# Designing a minibinder against a DUF934 domain

The binder covers a mixed surface on a DUF934 domain-containing protein from Rhodocyclales. Aromatic and aliphatic side chains from the target's helices and loops lie among aspartates, a lysine and arginines, so a partner meets both nonpolar patches and charges.

Target sequence: MAPLIDQHGLVRSDPWRCIGSAEELDEACKADNQHLILSVSLWQAYGQRLRERDHSVGVWLGPEDEPEQLAPVLASLPIIAVQFTTFTDGRGYSLGRILRERMGYAGEMRAVGDILRDQIYLLHKCGFSSFALRADQSPEEAVAALKDFSWSPLVGRQTGN

Starting binder, 77 residues: MYEKIKKDFKEVKKNNKGNPLSLLRQMKKIAKEHGIKKLASLIDEILEKYSAGIRSDDFVYEIVDILIDDGVVDFEV

Here is the predicted structure of the unmutated complex.
């Protein structure tokens, strides 16, 4: 299980489920999951219908996804997850900055995937507010890392210098 | 506040263009000298991972810029 961390420490109860396929969506709906984070393609196909049925629906962005396409619905999204495919890939940091700083996203922004402990501070400064770390990361060390610094406002440091 | 430390970090960055290893070592030293142990620990972890080939030059420069802007205040504990 990947440790999930936010400004308060280890998240013990996470209602969100990431959905990457129509099969997974069907399973989640049959299991009565009300909190779904959809890939962009699934969001486009099913997102409105699920919201009409009182689901809480977020969007999951991969490194190739264009965040500007979320602009019309951004204020209504309770969560955006940004996928980090490798810990060396910088595109997730850019997506976070664009969403938080340029587009003004105010909701939960979650870093998911190949996330290591030493990235937490950088991710926070890029606008991320929760961190689903790689499963091999120690929850205790990750929580300790959160306590090493004071949390800044979610809008990152200095957009205009 | 910590404006002197921030100024020292800026000077070290200026003096160590193209040398991420030396840059990280000097920033760690400054953080330790001023008693900001948690900042020094983070820099040390990044330095170790950079030396092991785990962190790119780009990652180092991006985190360094953030540390110069905010790191002293953020890690004041």
């Amino acid at each position: 299980m990947a440790p999930l961390i936010d400004q308060h420490g280890l998240v013990r109860s996470d209602p969100w489920r990431c959905i990457g396929s129509a099969e997974e969506l069907d399973e989640a709906c049959k299991a009565d999951n009300q909190h779904l984070i959809l890939s962009v393609s699934l969001w486009q196909a099913y997102g409105q219908r699920l919201r009409e049925r009182d689901h809480s629906v977020g969007v999951w962005l991969g490194p190739e996804d264009e965040p500007e396409q979320l602009a019309p619905v951004l204020a209504s999204l309770p969560i955006i997850a940004v996928q980090f495919t490798t810990f060396t890939d910088g595109r997730g940091y850019s997506l976070g900055r664009i969403l938080r700083e340029r587009m003004g996203y105010a909701g939960e922004m979650r870093a998911v995937g190949d996330i290591l402990r030493d990235q937490i501070y950088l991710l926070h400064k890029c606008g991320f507010s929760s961190f689903a770390l790689r499963a091999d990361q120690s929850p205790e060390e990750a929580v300790a890392a959160l306590k090493d610094f004071s949390w800044s406002p979610l809008v990152g440091r200095q957009t205009g210098n | 506040m910590y404006e002197k430390i921030k100024k020292d970090f800026k000077e070290v960055k200026k003096n160590n263009k193209g040398n991420p290893l030396s840059l990280l070592r000097q920033m760690k030293k400054i953080a330790k000298e001023h008693g900001i142990k948690k900042l020094a620990s983070l820099i040390d972890e990044i330095l170790e991972k950079y030396s092991a080939g785990i962190r790119s030059d780009d990652f180092v420069y991006e985190i360094v810029d953030i540390l110069i802007d905010d790191g002293v205040v953020d890690f004041e504990v």

All structures here are predictions, and each effect is a computed assessment of the interface that no experiment has confirmed.

The binder initially presents helix 3, helix 4 and the loop between them. Its loop meets target F87, while helix 4 runs across target Y93, L122, Y121 and K125 toward F149. Mutations always refer to the binder, and each trial is compared with the current lead, initially the starting design.

## Trial 1: E62→A/D70→G/F75→M

E62→A/D70→G/F75→M is predicted to be severely damaging. All three sites lie in helix 4. The mutations remove the acids that pair with target R97, K125 and R157, along with the ring resting against target Y121, D148 and F149. The variant cannot be placed reliably, so its own contacts are unknown.

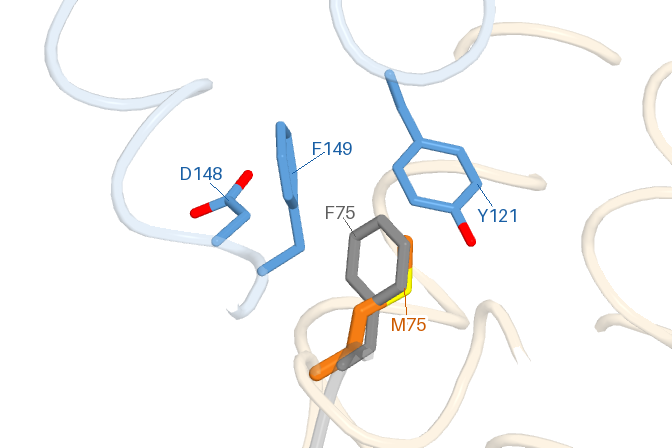
F75→M near target Y121, D148 and F149, with the old side chain gray, the new one orange and target residues blue. Throughout, dashed lines are the polar contacts of just the one model drawn; the discussion ignores those that don't recur across predictions.

## Trial 2: F59→L/E62→Y/F75→I

With F59→L/E62→Y/F75→I, the model predicts heavy damage and offers no dependable complex. In the current lead, binder F59 covers target Y93 and L122. Replacing both phenylalanines removes broad, flat contact surfaces, while tyrosine cannot reproduce the salt bridge to target R97. Their separate effects are unresolved.

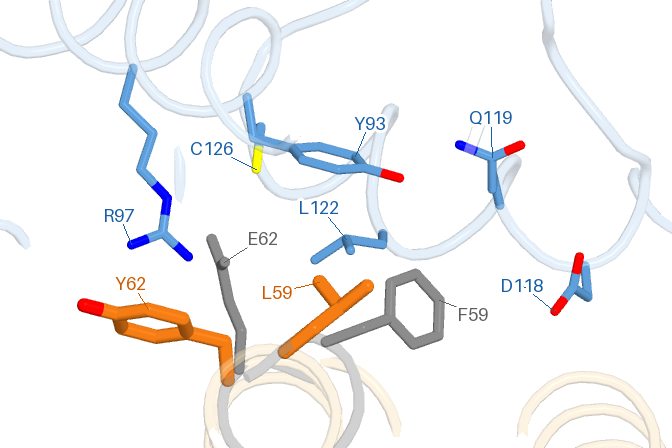
E62→Y and F59→L beside target Y93, R97 and L122.

## Trial 3: I54→A/R55→Y/V72→P

I54→A/R55→Y/V72→P is predicted to be advantageous and becomes the current lead. In the binder loop, R55 gives up a salt bridge to target D118 and a hydrogen bond to the F87 backbone. The new tyrosine lies against F87, as does the smaller A54, and binder L42 gains contact with D118. Position 72 has no persistent contact either way. Aromatic packing may explain the gain, though no mutation is tested alone.

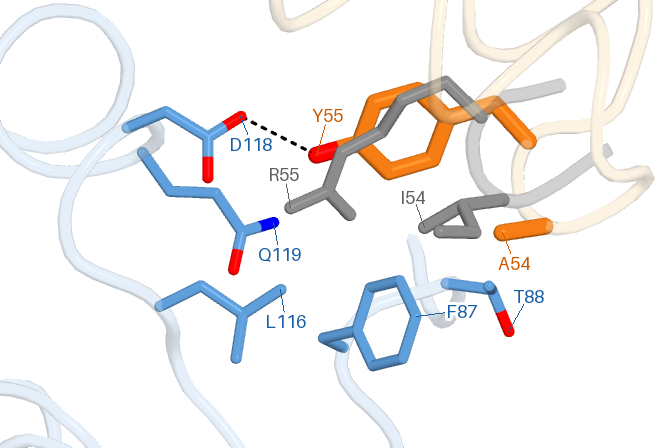
R55→Y and I54→A near target F87, T88, D118 and Q119.

## Trial 4: K38→E/L42→R/Y55→H

K38→E/L42→R/Y55→H is predicted to be strongly damaging, leaving the binder's position uncertain. In helix 3, the charge that pairs with target D148 is reversed, and arginine replaces a leucine touching target D118 and Y121. The loop also presents a smaller, more polar ring to target F87. Charge repulsion and poorer packing are both plausible causes.

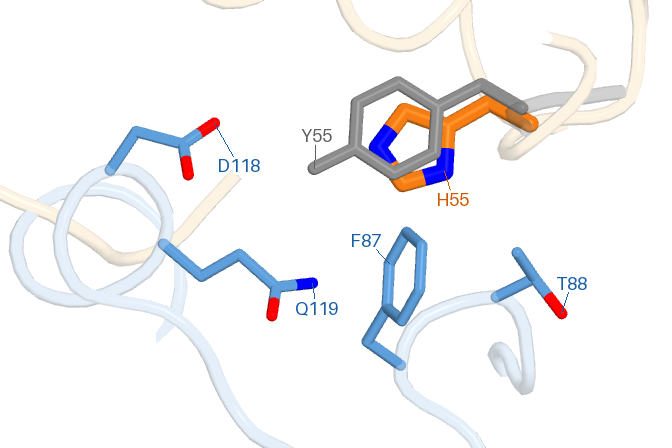
Y55→H beside target F87, T88 and Q119.

## Trial 5: L42→M/K49→Y/E62→L/V73→K

L42→M/K49→Y/E62→L/V73→K is predicted to be highly advantageous, and all four mutations enter the current lead. In helix 3, K49 had formed a salt bridge with target D118. Tyrosine instead hydrogen-bonds to that acid and lays its ring against target F87, suiting both polar and nonpolar neighbors.

The other new contacts are faint: binder M42 grazes target Y121, L62 approaches Y93 and R97, and K73 brushes S150. Binder A54 loosens from F87. Y49 is the most visible explanation, but the gain belongs to the group.

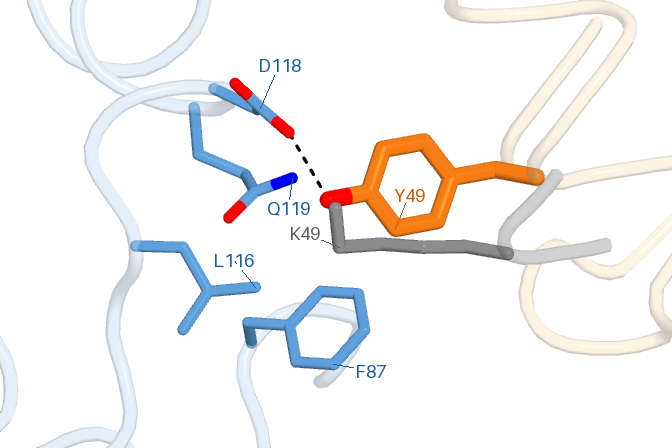
K49→Y among target F87, L116, D118 and Q119.

## Trial 6: I66→H/D70→Y/F75→I

For I66→H/D70→Y/F75→I, the prediction is severe damage, with no trustworthy binding geometry. Binder I66 normally fits against target Y121 and K125, while D70 balances the charge of K125. A polar histidine, a missing acid and the loss of the F75 ring could each undermine this stretch of helix 4.

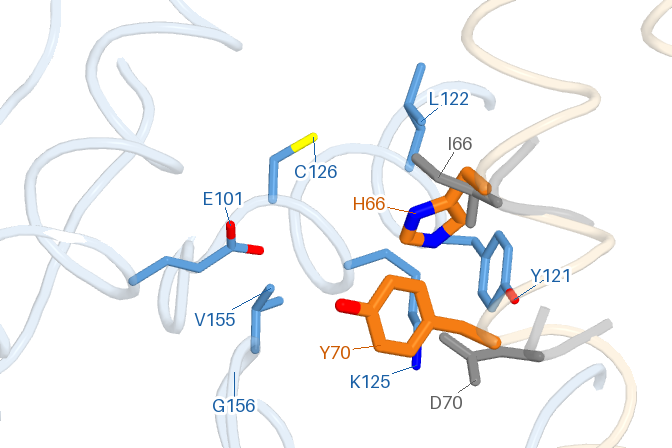
I66→H and D70→Y near target Y121, L122 and K125.

## Trial 7: E45→L/L62→M/I66→M/V77→Y

E45→L/L62→M/I66→M/V77→Y is predicted to be damaging. Leucine removes a like-charge pairing with target D118, M62 settles against target Y93, and A54 regains target F87. However, position 66 loses target Y121, the terminal residue 77 keeps F149 but loses D148, and the salt bridge from binder K38 to D148 disappears. These losses apparently outweigh the gains.

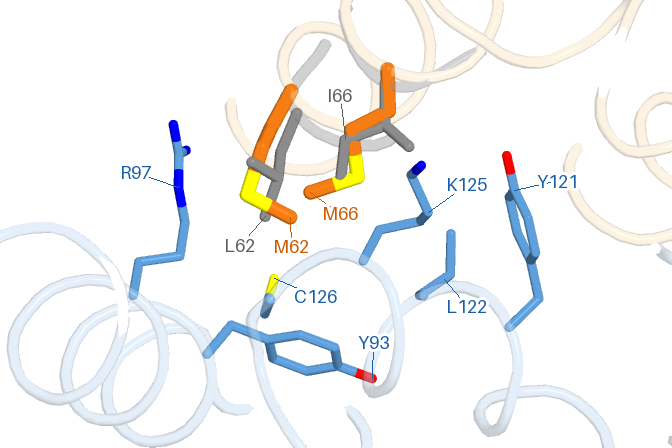
I66→M and L62→M near target Y93, R97, Y121 and K125.

## Trial 8: K38→I/I66→L/L67→K

K38→I/I66→L/L67→K is predicted to be very damaging, and no convincing complex emerges. Isoleucine cannot form the salt bridge to target D148. Leucine at 66 stays hydrophobic but changes the branching next to target Y121, while position 67, only lightly touching that ring, acquires a charge. The shape change alone cannot be blamed.

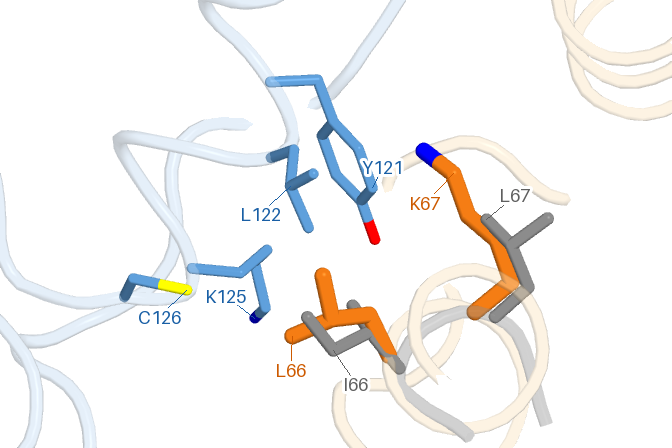
I66→L and L67→K beside target Y121, L122 and K125.

## Trial 9: E45→G/I66→K/F75→L

The combination E45→G/I66→K/F75→L is predicted to do major damage. Its placement is unreliable, so explanations rest on general chemistry. Glycine may destabilize helix 3, lysine brings a positive charge toward target K125, and leucine offers target Y121 and F149 no aromatic partner.

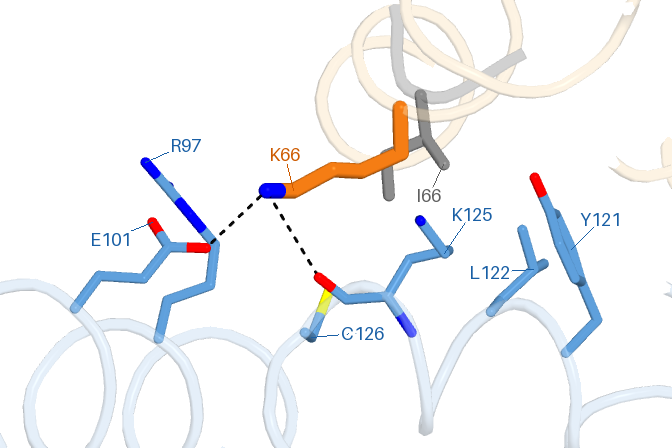
I66→K near target Y121, L122 and K125.

## Trial 10: Y49→N/F75→W/V77→D

Y49→N/F75→W/V77→D is predicted to be severely damaging. None of the new residues holds a lasting contact, whereas their predecessors engaged target F87, D118, Y121, D148 and F149. Binder K38, E45 and Y55 also lose contacts. Asparagine may be too short, tryptophan too bulky, or aspartate repelled by target D148.

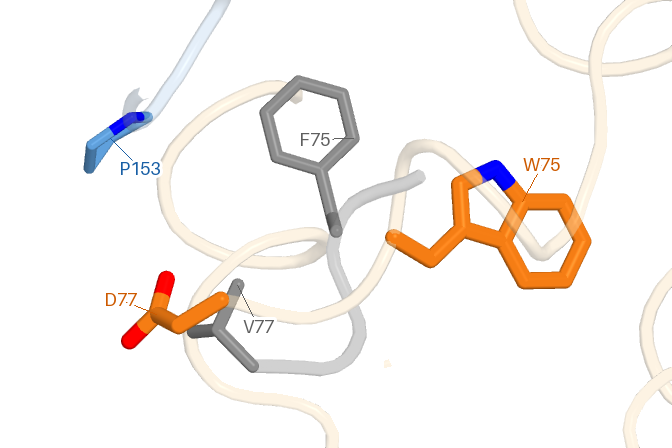
F75→W and V77→D with target P153.

## Trial 11: Y49→R/A54→I/I63→L

Y49→R/A54→I/I63→L is predicted to be tolerated, with no real change, and is not carried forward. Arginine makes a salt bridge to target D118 but relinquishes F87, which I54 now covers more fully. L63 keeps target L122 and adds Y93. Elsewhere, helix 4 gains contact with target G90, I66 shifts from Y121 to Y93, and Y55 loses a hydrogen bond to Q119. The exchanges appear to balance.

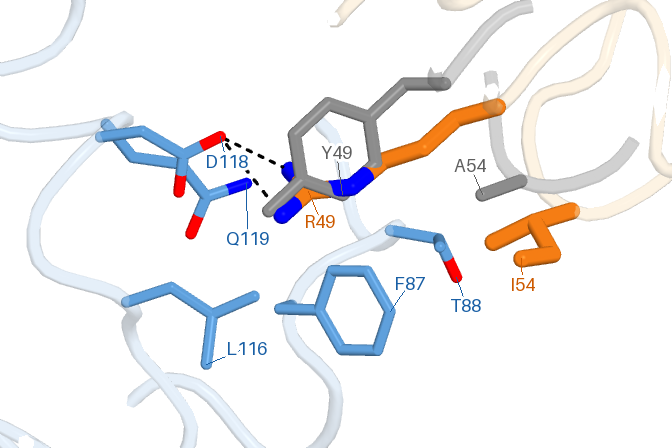
Y49→R and A54→I near target F87, T88 and D118.

## Trial 12: K38→E/L62→V/F75→Y

With K38→E/L62→V/F75→Y, substantial damage is predicted and the complex is poorly defined. Glutamate again replaces the lysine facing target D148, and valine shortens a side chain that only just reaches target Y93 and R97. Tyrosine preserves the ring at 75, but its hydroxyl may fit poorly beside target D148 and F149.

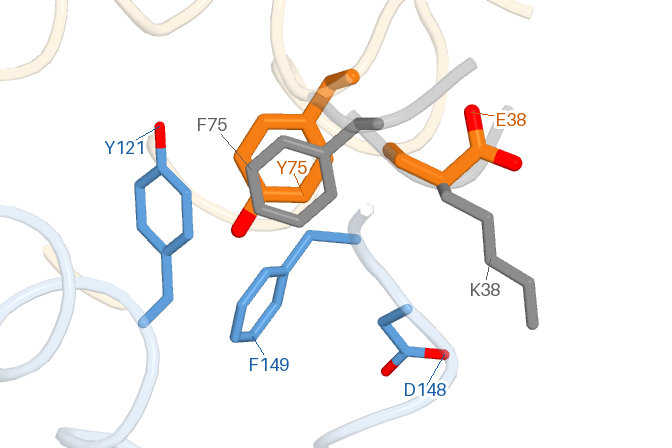
F75→Y and K38→E beside target Y121, D148 and F149.

## Trial 13: E45→A/F59→M/L67→E

E45→A/F59→M/L67→E is predicted to be strongly damaging, yielding no reliable arrangement. Alanine removes an acid near target D118, and methionine replaces the ring against target T88 and Y93. L67 scarcely touches target Y121, so a charge there might instead disturb the binder's own packing. The contacts do not settle the cause.

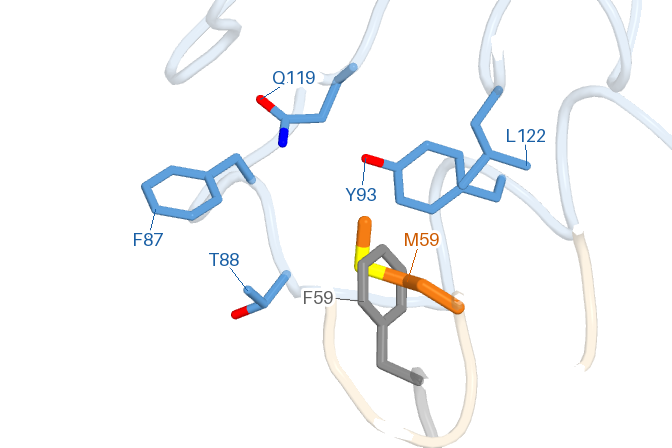
F59→M near target F87, T88, Y93 and L122.

## Trial 14: Y49→F/K73→P/D74→N

Y49→F/K73→P/D74→N is predicted to be highly damaging, with the binding mode left unresolved. Phenylalanine lacks the hydroxyl for bonding to target D118. Binder D74 hydrogen-bonds to target Y121, pairs with K125 and makes a backbone hydrogen bond to S150. Asparagine removes its charge, and an adjacent proline may distort that backbone.

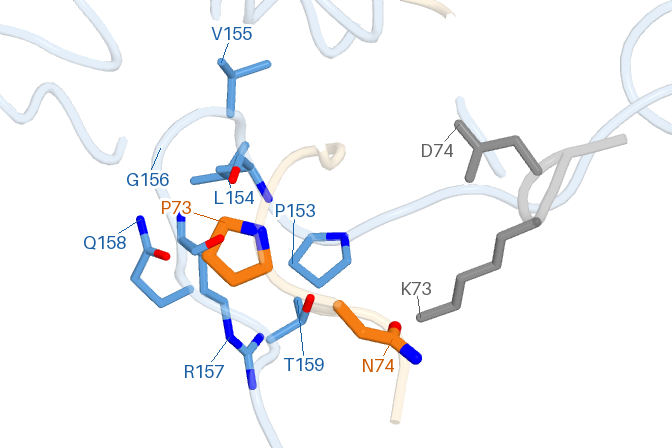
D74→N and K73→P with target P153, L154, V155 and R157.

## Trial 15: H34→Y/F59→L/I63→F

H34→Y/F59→L/I63→F is predicted to be advantageous and becomes the current lead. Leucine at 59 retains target T88 and Y93, while phenylalanine at 63 spans Y93 and L122, where isoleucine reached only L122. Binder I46 gains target L122, and L62 sits closer against R97. Position 34, in helix 2, has no sustained target contact.

Moving the ring one helical turn may fill this hydrophobic patch better. F59→L also appeared in trial 2, showing that a damaging combination can contain an acceptable mutation.

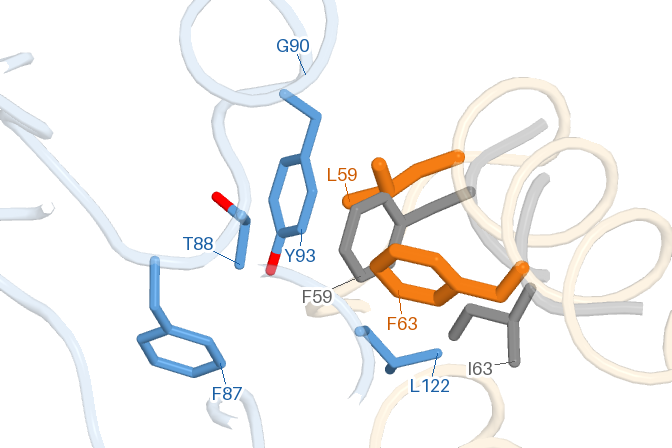
F59→L and I63→F near target T88, Y93 and L122.

## Trial 16: S22→K/E33→K/S41→K

S22→K/E33→K/S41→K is predicted to be tolerated, leaving the current lead in place. The two helix 2 positions remain off the interface. In helix 3, K41 forms a new salt bridge with target D148, but no net benefit follows, perhaps because binder K38 already pairs with that acid.

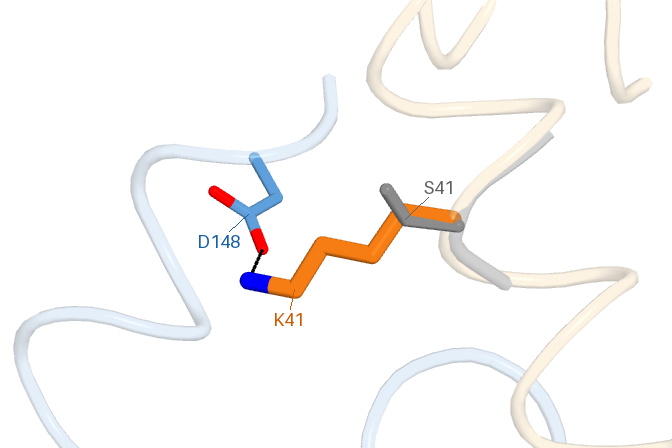
S41→K beside target D148.

## Trial 17: E45→N/L59→P/D74→S/F75→W

For E45→N/L59→P/D74→S/F75→W, the model predicts severe damage and cannot place the binder with confidence. Asparagine removes the like charge near target D118, but proline may disrupt helix 4 beside target T88 and Y93. Serine forfeits the salt bridge to target K125, and tryptophan may crowd Y121 and F149.

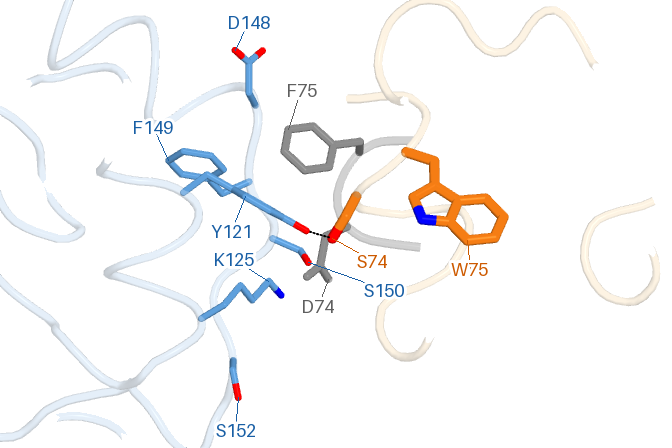
D74→S and F75→W near target Y121, K125, F149 and S150.

## Trial 18: M42→L/A54→K/Y55→F

M42→L/A54→K/Y55→F is predicted to be damaging. Leucine keeps target Y121 but loses L122, and lysine trades target F87 for a glancing contact with T88. F55 still covers F87 and T88 but cannot hydrogen-bond to target Q119. Binder Y49 also loses packing against D118, and V77 leaves D148 and F149, suggesting a wider loosening.

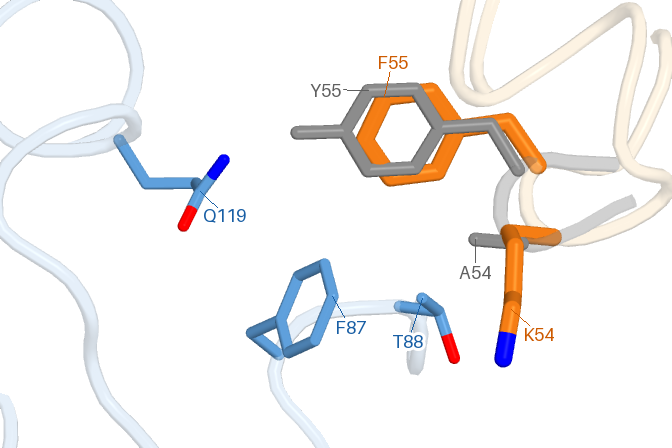
Y55→F and A54→K near target F87, T88 and Q119.

## The resulting design

The best design overall comes from trial 15 and includes the mutations of trials 3 and 5. Its interface is confidently modelled and predicted to be far better than the starting one.

Final binder: MYEKIKKDFKEVKKNNKGNPLSLLRQMKKIAKEYGIKKLASMIDEILEYYSAGAYSDDLVYLFVDILIDDGPKDFEV

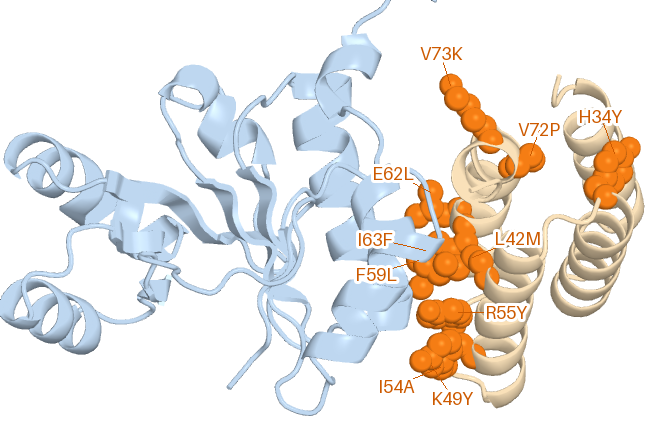
The whole final complex, with the target pale blue, the binder pale orange and side chains that differ from the start as orange spheres.

## What this target wants from a binder

The predictions favor hydrophobic coverage of target Y93, Y121 and L122, supplied by binder M42, I46, L59, L62, F63 and I66. Around target F87, they favor rings with a hydrogen-bonding tip: binder Y49 reaches D118 and Y55 reaches Q119, with a small A54 alongside. Arginine at 49 is tolerated in a variant carrying I54 and L63.

At the other end, the predictions favor binder F75 and V77 against target D148 and F149, framed by complementary charges: binder K38 for target D148, and binder D70 and D74 for target K125.

Every variant that replaces K38, I66, D70, D74 or F75 fares worse in the model, as do those placing a charge at 67, so these changes are best avoided. Removing binder E45 never brings a predicted gain, despite its proximity to target D118. Because all mutations come in groups, these preferences are inferences, best supported where the pattern recurs, as it does for I66 and F75.